User: The target is a flavoprotein domain-containing protein from Actinomycetes.

Target sequence: MLYPVVCAAPPARHIDELVEFLHQAGWCICVIPTPRAASWIDHHVLEQRTGYPIRHDHRLPGDPDSLPRADAVAVVPATFNTINKWAAGISDTFALGILNEAIGLEIPVVVRHHTSLGSRVVQAVARSL

Starting minibinder: MKVLTLDQVAELIRRGPDEPETHSILPPGASPEVRREMERLSRIIARLFSRIERILAAEAAAQ

Folding the sequences together gives this model.
Amino acid sequence: MLYPVVCAAPPARHIDELVEFLHQAGWCICVIPTPRAASWIDHHVLEQRTGYPIRHDHRLPGDPDSLPRADAVAVVPATFNTINKWAAGISDTFALGILNEAIGLEIPVVVRHHTSLGSRVVQAVARSL
Amino acid sequence: MKVLTLDQVAELIRRGPDEPETHSILPPGASPEVRREMERLSRIIARLFSRIERILAAEAAAQ
């Protein structure tokens, strides 16, 4: 079971392609958008392809339709806002709650960064790492 | 696959990396099987996002 945490950056508009390929690779998927990203994705298409509702709200823990336990989490795409809140321990959204819980439960996380074209102060550190 | 701590990922994104990157945050006791599966997942994600970013660039050029 994989939780794609989808942040509000342009690649989020094409997240359905990622979901399709990960399903073909054998992953069960539940998409977890940030509140801002929730308006960037097609909920109907993603719910049909995953078999799970799109979740961005804390309202539904522990009932019969609660989410399965994740084996991995992906932050795809990752944004400045989400990563900084996560590093500071902020859990004011369902998505951030999932990310903080993943750290505490020792669930592995993969992060895909997205750079804006206007980010000219970007260091070469990422290339050298 | 680059394996970083959350604090290292946060520092990297605050600087704004020049190119898109994929990193993993692994638990300290991650088994070799978990590491291999996360490497596979990381490669899939990197490949698909590179394609998505090319699509986005083509869309921007068409405006």

Every structure and effect discussed here is predicted, and none is measured.

The first design is H23Y/S24V. On the binder's strand, H23 makes a backbone hydrogen bond with target V111 and rests against H113, while S24 grazes V109 and V110. Would this be a gain or a loss for binding?

Advisor: A predicted gain, so both edits are carried forward. Y23 keeps the backbone bond and now packs against target V111, while V24 still makes little contact. Both residues favor strands, which may steady the pairing with the target.

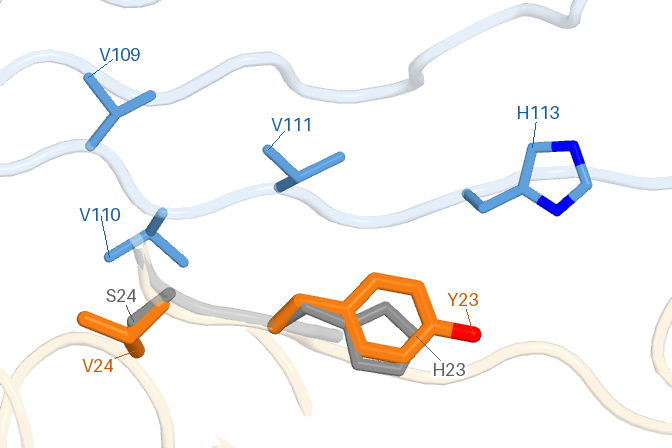
H23Y/S24V beside target V109, V110, V111 and H113, with old side chains in gray, new ones in orange and target residues in blue. Here and below, any dashes link polar atoms that lie close in one sampled model; only those that persist from model to model count as bonds in the text.

User: Next is A10E/I45L/E53V. A10 brushes target I83 and A87, I45 packs against V76, V110 and R112, and E53 forms a salt bridge with R112. Does this at least match the best design so far?

Advisor: No, it is predicted to fall far short. E10 and V53 have no lasting contacts, and L45 keeps target V110 but shifts toward L22. Binder L6 also loses target W86 and A87, so the charge at position 10 may disturb the first helix.

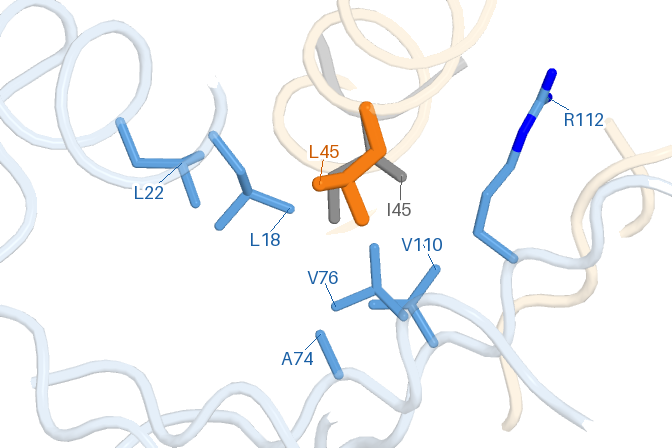
I45L with target L22, V76, V110 and R112.

User: Does E21L/M38Y/L56E retain less affinity? E21 pairs its backbone with target H113, M38 sits against A72, P108, V109 and V110, and L56 covers P10, P11 and H14.

Advisor: Yes, far less in the prediction. L21 keeps the backbone bond. Y38 hydrogen-bonds to the backbone of target D71 but loses V109 and V110, and E56 bonds to H14 but loses P11. The new polar contacts probably fail to repay the lost hydrophobic packing.

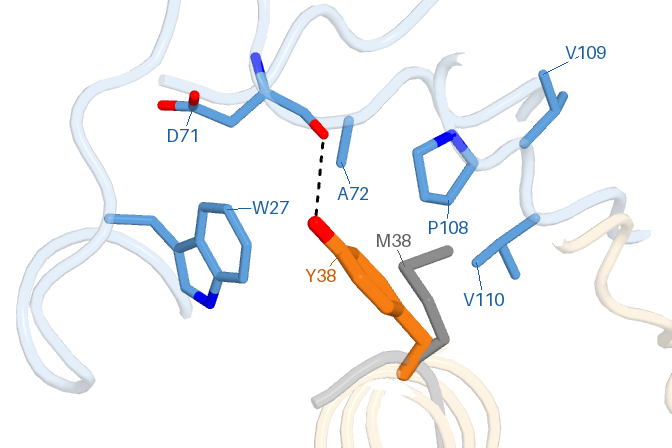
M38Y with target D71, A72, P108, V109 and V110.

User: Does P28I/R47Q make the association less stable? P28, in a binder loop, only skims target E106, and R47, on the second helix, skims F21.

Advisor: No, predicted stability is about the same, and the edits are set aside. Neither new residue holds a contact, so these positions seem peripheral.

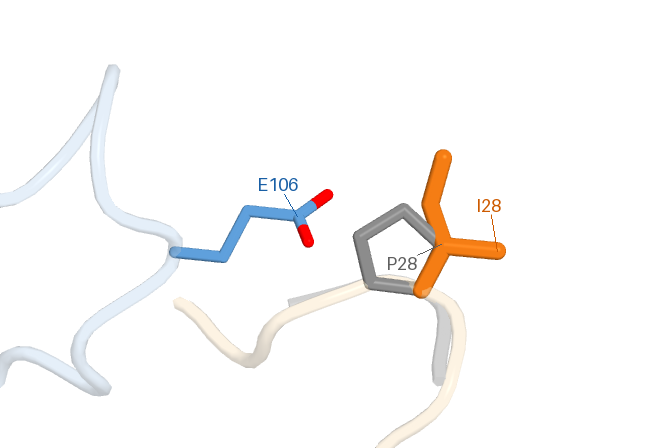
P28I near target E106.

User: Would S42L/I52F be a gain or a loss? S42 hardly reaches target V110, and I52 lies against P11 and H14.

Advisor: Neither, by the prediction, so nothing is kept. L42 remains marginal, while F52 keeps target H14 and swaps P11 for E17. The larger ring seems to move the packing without improving it.

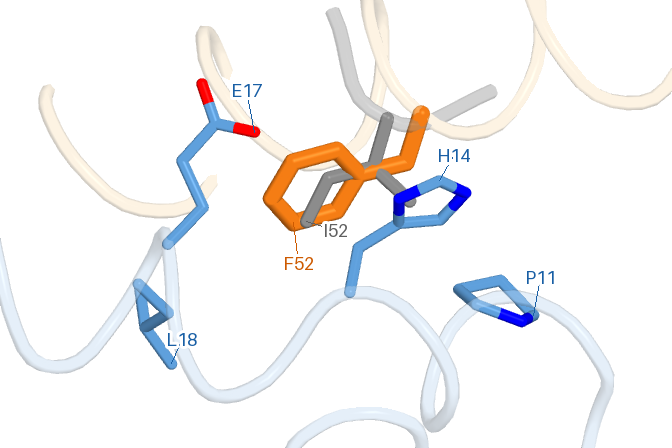
I52F with target P11, H14 and E17.

User: Now I13F/L48V/I55E. I13, on the first helix, packs against target F80, I83 and H113, L48 meets L18 and F21, and I55 grazes H14 and E17. I need something as good as the best design so far. Does it clear that bar?

Advisor: Yes, it is predicted to surpass it, and the edits stay. F13 extends its packing to target A78, T79 and V111, and V48 adds E17. E55 puts a like charge near E17, and binder R51 loses its salt bridge there. The aromatic ring filling a broad, mostly nonpolar site plausibly outweighs that, though it is not tested alone.

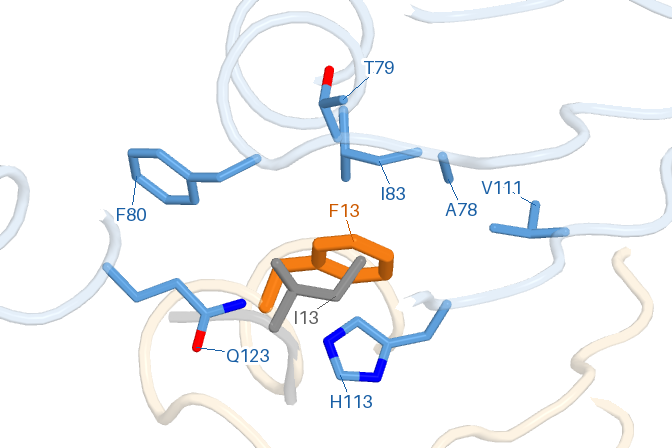
I13F with target A78, T79, F80, I83, V111 and H113.

User: Does L12R/R15Q/E19R/V34T retain less affinity? L12 has no steady contact, the backbones of R15 and E19 hydrogen-bond to target R127 and H113 respectively, and V34 brushes P108.

Advisor: No, it is predicted to hold more, and it becomes the best design so far. Q15 keeps its backbone bond, R19 and T34 only brush the target, and R12 stays clear. Binder Y23 packs against target H113, and R51 regains its bridge to E17. The edited residues' own contacts do not explain the gain.

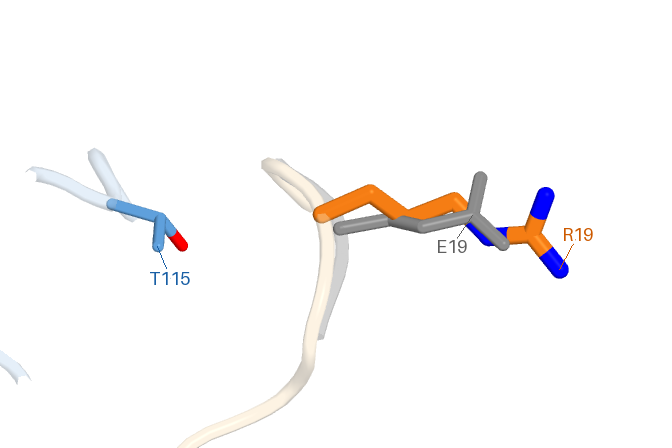
E19R near target T115.

User: Does F13I/E21T/Y23A/M38I make the association less stable? F13 fills the site around target F80, E21 pairs with H113, Y23 covers V111 and H113, and M38 now touches W27, A72 and P108.

Advisor: Yes, the modelled association is less stable. The backbone bonds survive, but I13 gives up target A78, T79 and V111, A23 loses its side-chain packing, and I38 keeps only P108. Less buried surface is the likely cause, with no single edit isolated.

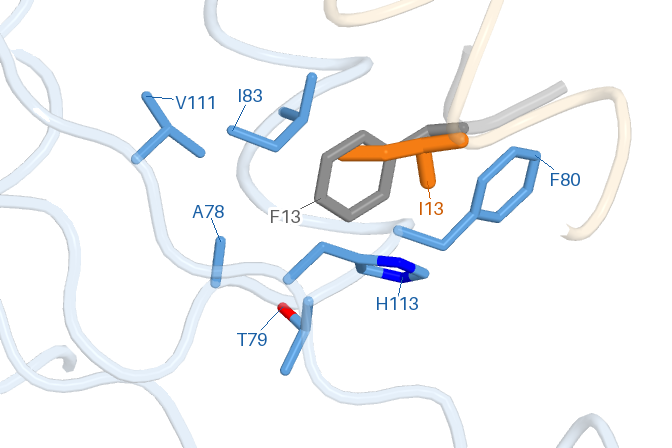
F13I with target A78, T79, F80, I83, V111 and H113.

User: Is Y23R/M38L/R51A a gain or a loss? Y23 and M38 start from those same contacts, and R51 has its salt bridge with target E17.

Advisor: A predicted loss. R23 keeps only the backbone bond, L38 reaches only target P108, and A51 loses the bridge. Branched side chains at 38 seem to lack methionine's reach, although the other edits may share the blame.

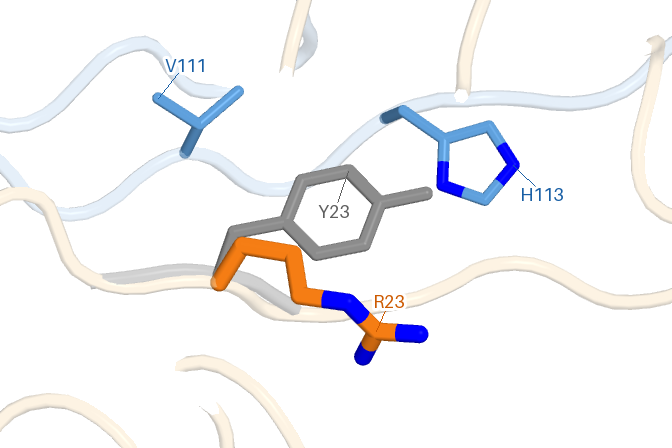
Y23R with target V111 and H113.

User: Consider I25V/L41F/E53R. I25 rests on target W86 and pairs its backbone with V109, L41 contacts L2, W27 and V110, and E53 bridges to R112. Is this as good as the best design so far?

Advisor: No, its predicted binding falls short. V25 keeps the pairing but loses target W86, F41 trades W27 for L22 and A74, and R53 loses the bridge. Binder V24 and M38 also shed contacts, so the bulkier F41 may be displacing its neighbors.

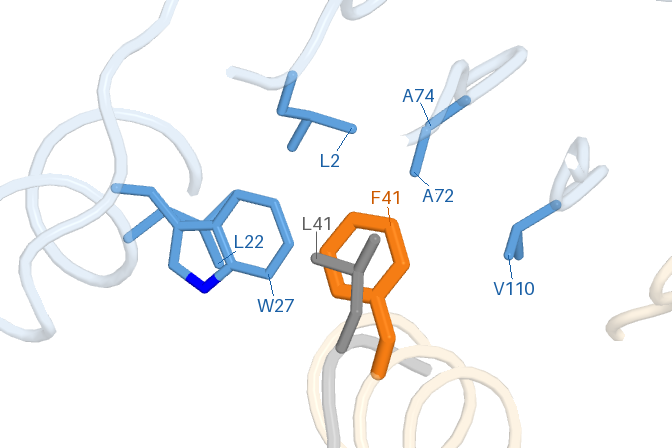
L41F with target L2, L22, W27, A74 and V110.

User: Does I44L/I52T retain less affinity? I44 lightly touches target L18, F21, L22 and A25, and I52 packs against P11 and H14.

Advisor: Yes, it is expected to retain less. L44 packs against target F21 and L22, and T52 keeps the old partners, but binder V48 and R51 let go of E17. A small polar residue may cover this spot poorly, though the contacts give no clear explanation.

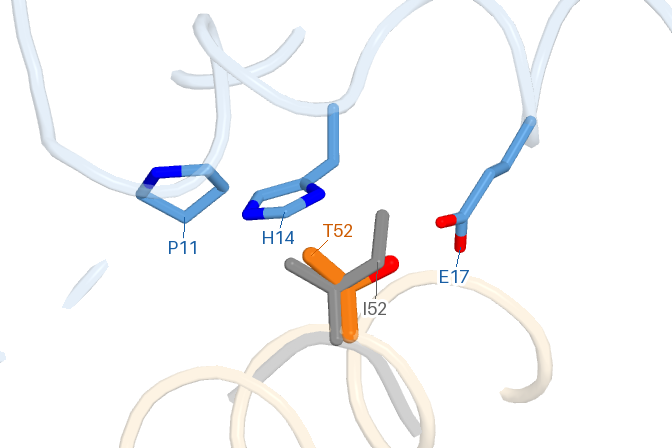
I52T with target P11, H14 and E17.

User: Does F49M/L56M make the association less stable? F49 spans target P11, I15, L18, V76, P77 and R112, and L56 lies on P10 and P11.

Advisor: No, computed stability is about level, and neither edit is kept. M49 loses target I15 and P77, while M56 adds H14. Flexible, hydrophobic methionine appears to be an adequate substitute.

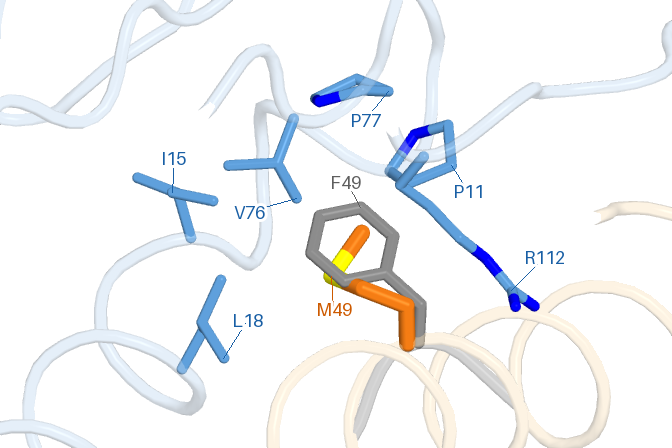
F49M with target P11, I15, L18, V76, P77 and R112.

User: Would A10V/P17A/E21D/P27Y be a gain or a loss? A10 grazes target I83 and A87, P17 leans on H113, E21 pairs with H113, and P27 meets E106 and P108.

Advisor: Neither one in the prediction, so the best design so far stands. V10 packs against target I83 and D21 keeps the backbone bond, while A17 loosens from H113 and Y27 loses P108. Small gains and losses may cancel.

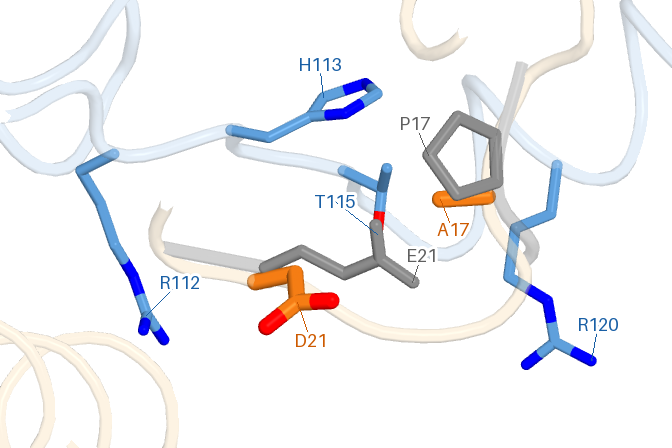
P17A/E21D with target R112, H113 and T115.

User: What about R14P/G16V? R14 packs against target F80 near the end of the binder's first helix, and G16, in the following loop, brushes R127. Does it clear the bar?

Advisor: No, it is predicted to miss by a wide margin. P14 nearly loses target F80, although V16 now packs there. Proline disrupts helices and valine cannot adopt many of glycine's backbone angles, so either could distort this turn.

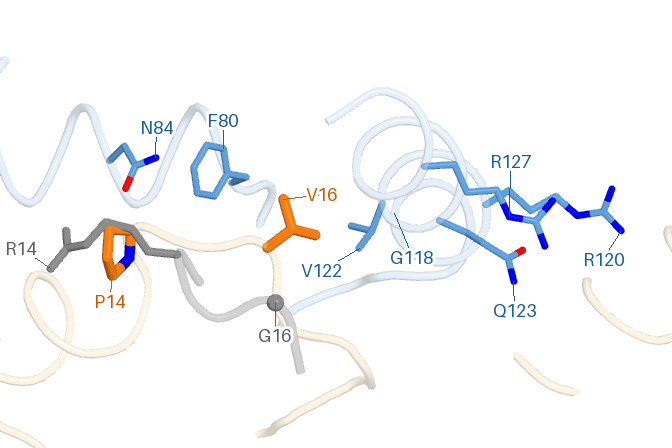
R14P/G16V with target F80, N84 and R127.

User: Does K2R/E37Y retain less affinity? Neither K2, near the binder's start, nor E37, on its second helix, currently has a steady target contact.

Advisor: No, it is predicted to hold more, and both edits are carried forward. Y37 hydrogen-bonds to target W27 and packs against W27 and A72, while binder M38 moves from W27 back onto V109 and V110. R2 stays clear of the target, so tyrosine is the likelier contributor.

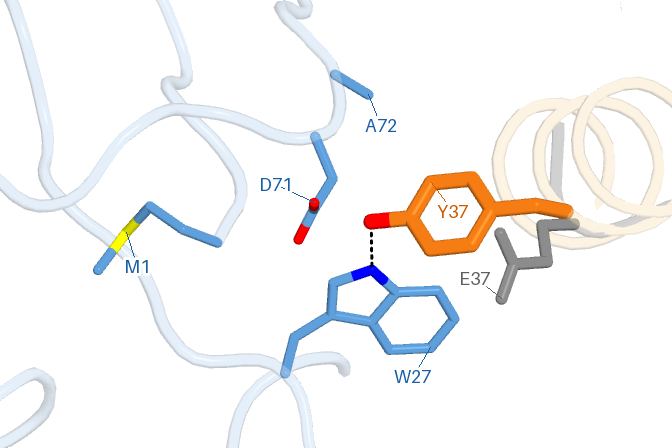
E37Y with target W27 and A72.

User: Does E53K/E55D make the association less stable? E53 bridges to target R112, and E55 sits near the like-charged E17.

Advisor: No, predicted stability barely changes, and the edits are dropped. K53 loses the bridge, and D55 still faces target E17. Binder E59 gains a salt bridge with target R13 and a hydrogen bond to H14, which may compensate. The bridge at 53 therefore looks dispensable.

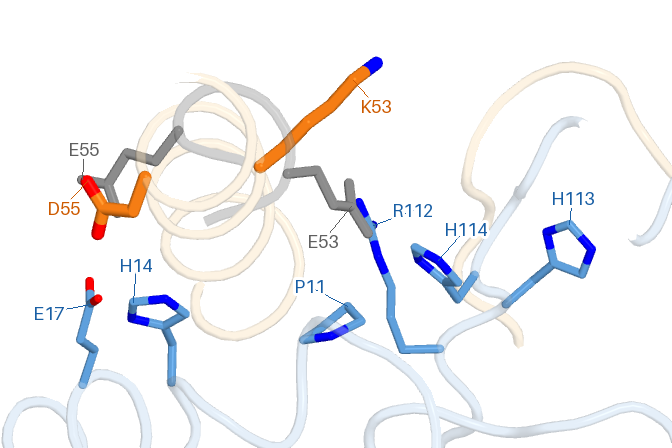
E53K/E55D with target H14, E17 and R112.

User: Is L6V/F49V a gain or a loss? L6 packs against target W86 and A87, and F49 fills the site between P11, L18, V76 and R112.

Advisor: Neither, as modelled, so they are not kept. V6 adds target I103, while V49 retains only R112. New hydrogen bonds from binder S50 to target R112 and binder E53 to target H114 may offset that. F49 seems less essential than its broad contact suggests.

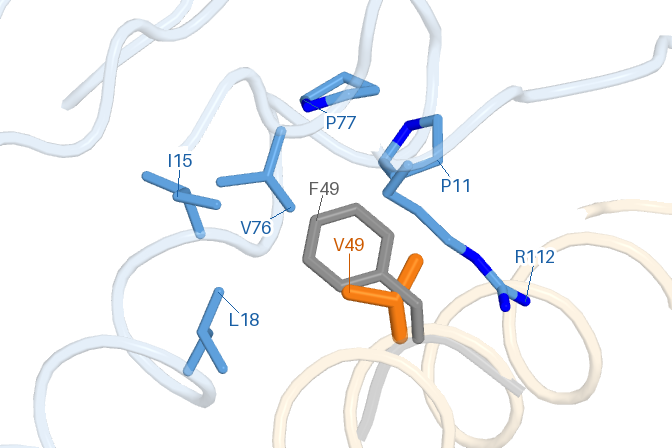
F49V with target P11, L18, V76 and R112.

User: Take A10D/L26A/E53N. A10 skims target I83 and A87, L26 skims P108, and E53 bridges to R112. Does this match the best design so far?

Advisor: No, it is predicted to fall far below it. The new residues hardly contact the target, binder V9 loses target I83, and F13 loses A78 and T79. Since E53K is tolerated, the broken bridge is an unlikely sole cause. As with A10E, an acid at 10 may unsettle the first helix.

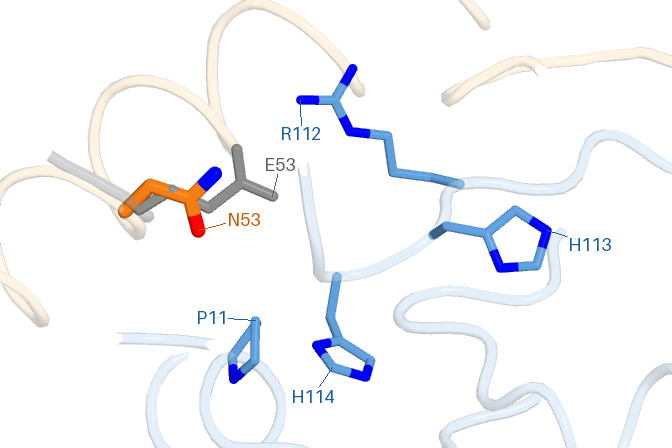
E53N with target P11, R112, H113 and H114.

User: Which design is best overall, and what does this target want from a binder?

Advisor: The best combines K2R/L12R/I13F/R15Q/E19R/H23Y/S24V/V34T/E37Y/L48V/I55E, and is predicted to bind far better than the start.

Final sequence: MRVLTLDQVAERFRQGPDRPETYVILPPGASPETRRYMERLSRIIARVFSRIERELAAEAAAQ

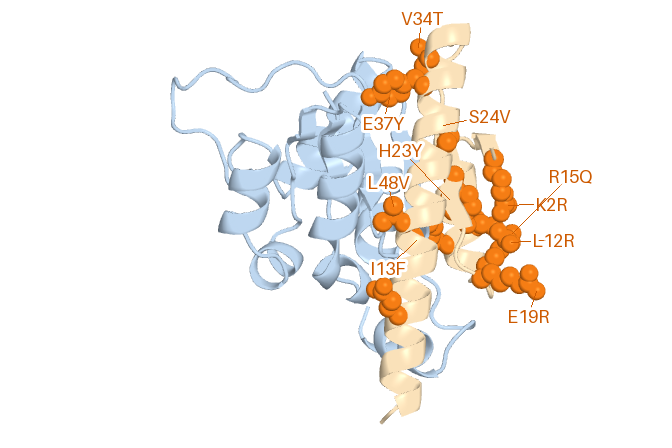
The whole final complex, with the target in pale blue, the binder in pale orange and side chains that differ from the start as orange spheres.

The predictions favor a binder strand whose backbone at 21, 23 and 25 pairs with target H113, V111 and V109, with hydrophobic helix faces on either side. They favor aromatic side chains at binder 13, against target F80 and I83, at 23, over V111 and H113, and at 37, against W27. Methionine suits 38, and the best design keeps I25 on target W86, L41 and I45 on V110, and R51 paired with E17.

Binder 52 and 56 appear to prefer hydrophobic residues near target P10, P11 and H14, while 49 accepts smaller ones and 53 can give up its salt bridge. The predictions argue against acids at 10 or 56, replacing Y23 or M38, and proline at 14 with valine at 16. Since the edits come in groups, each single-position preference remains an inference.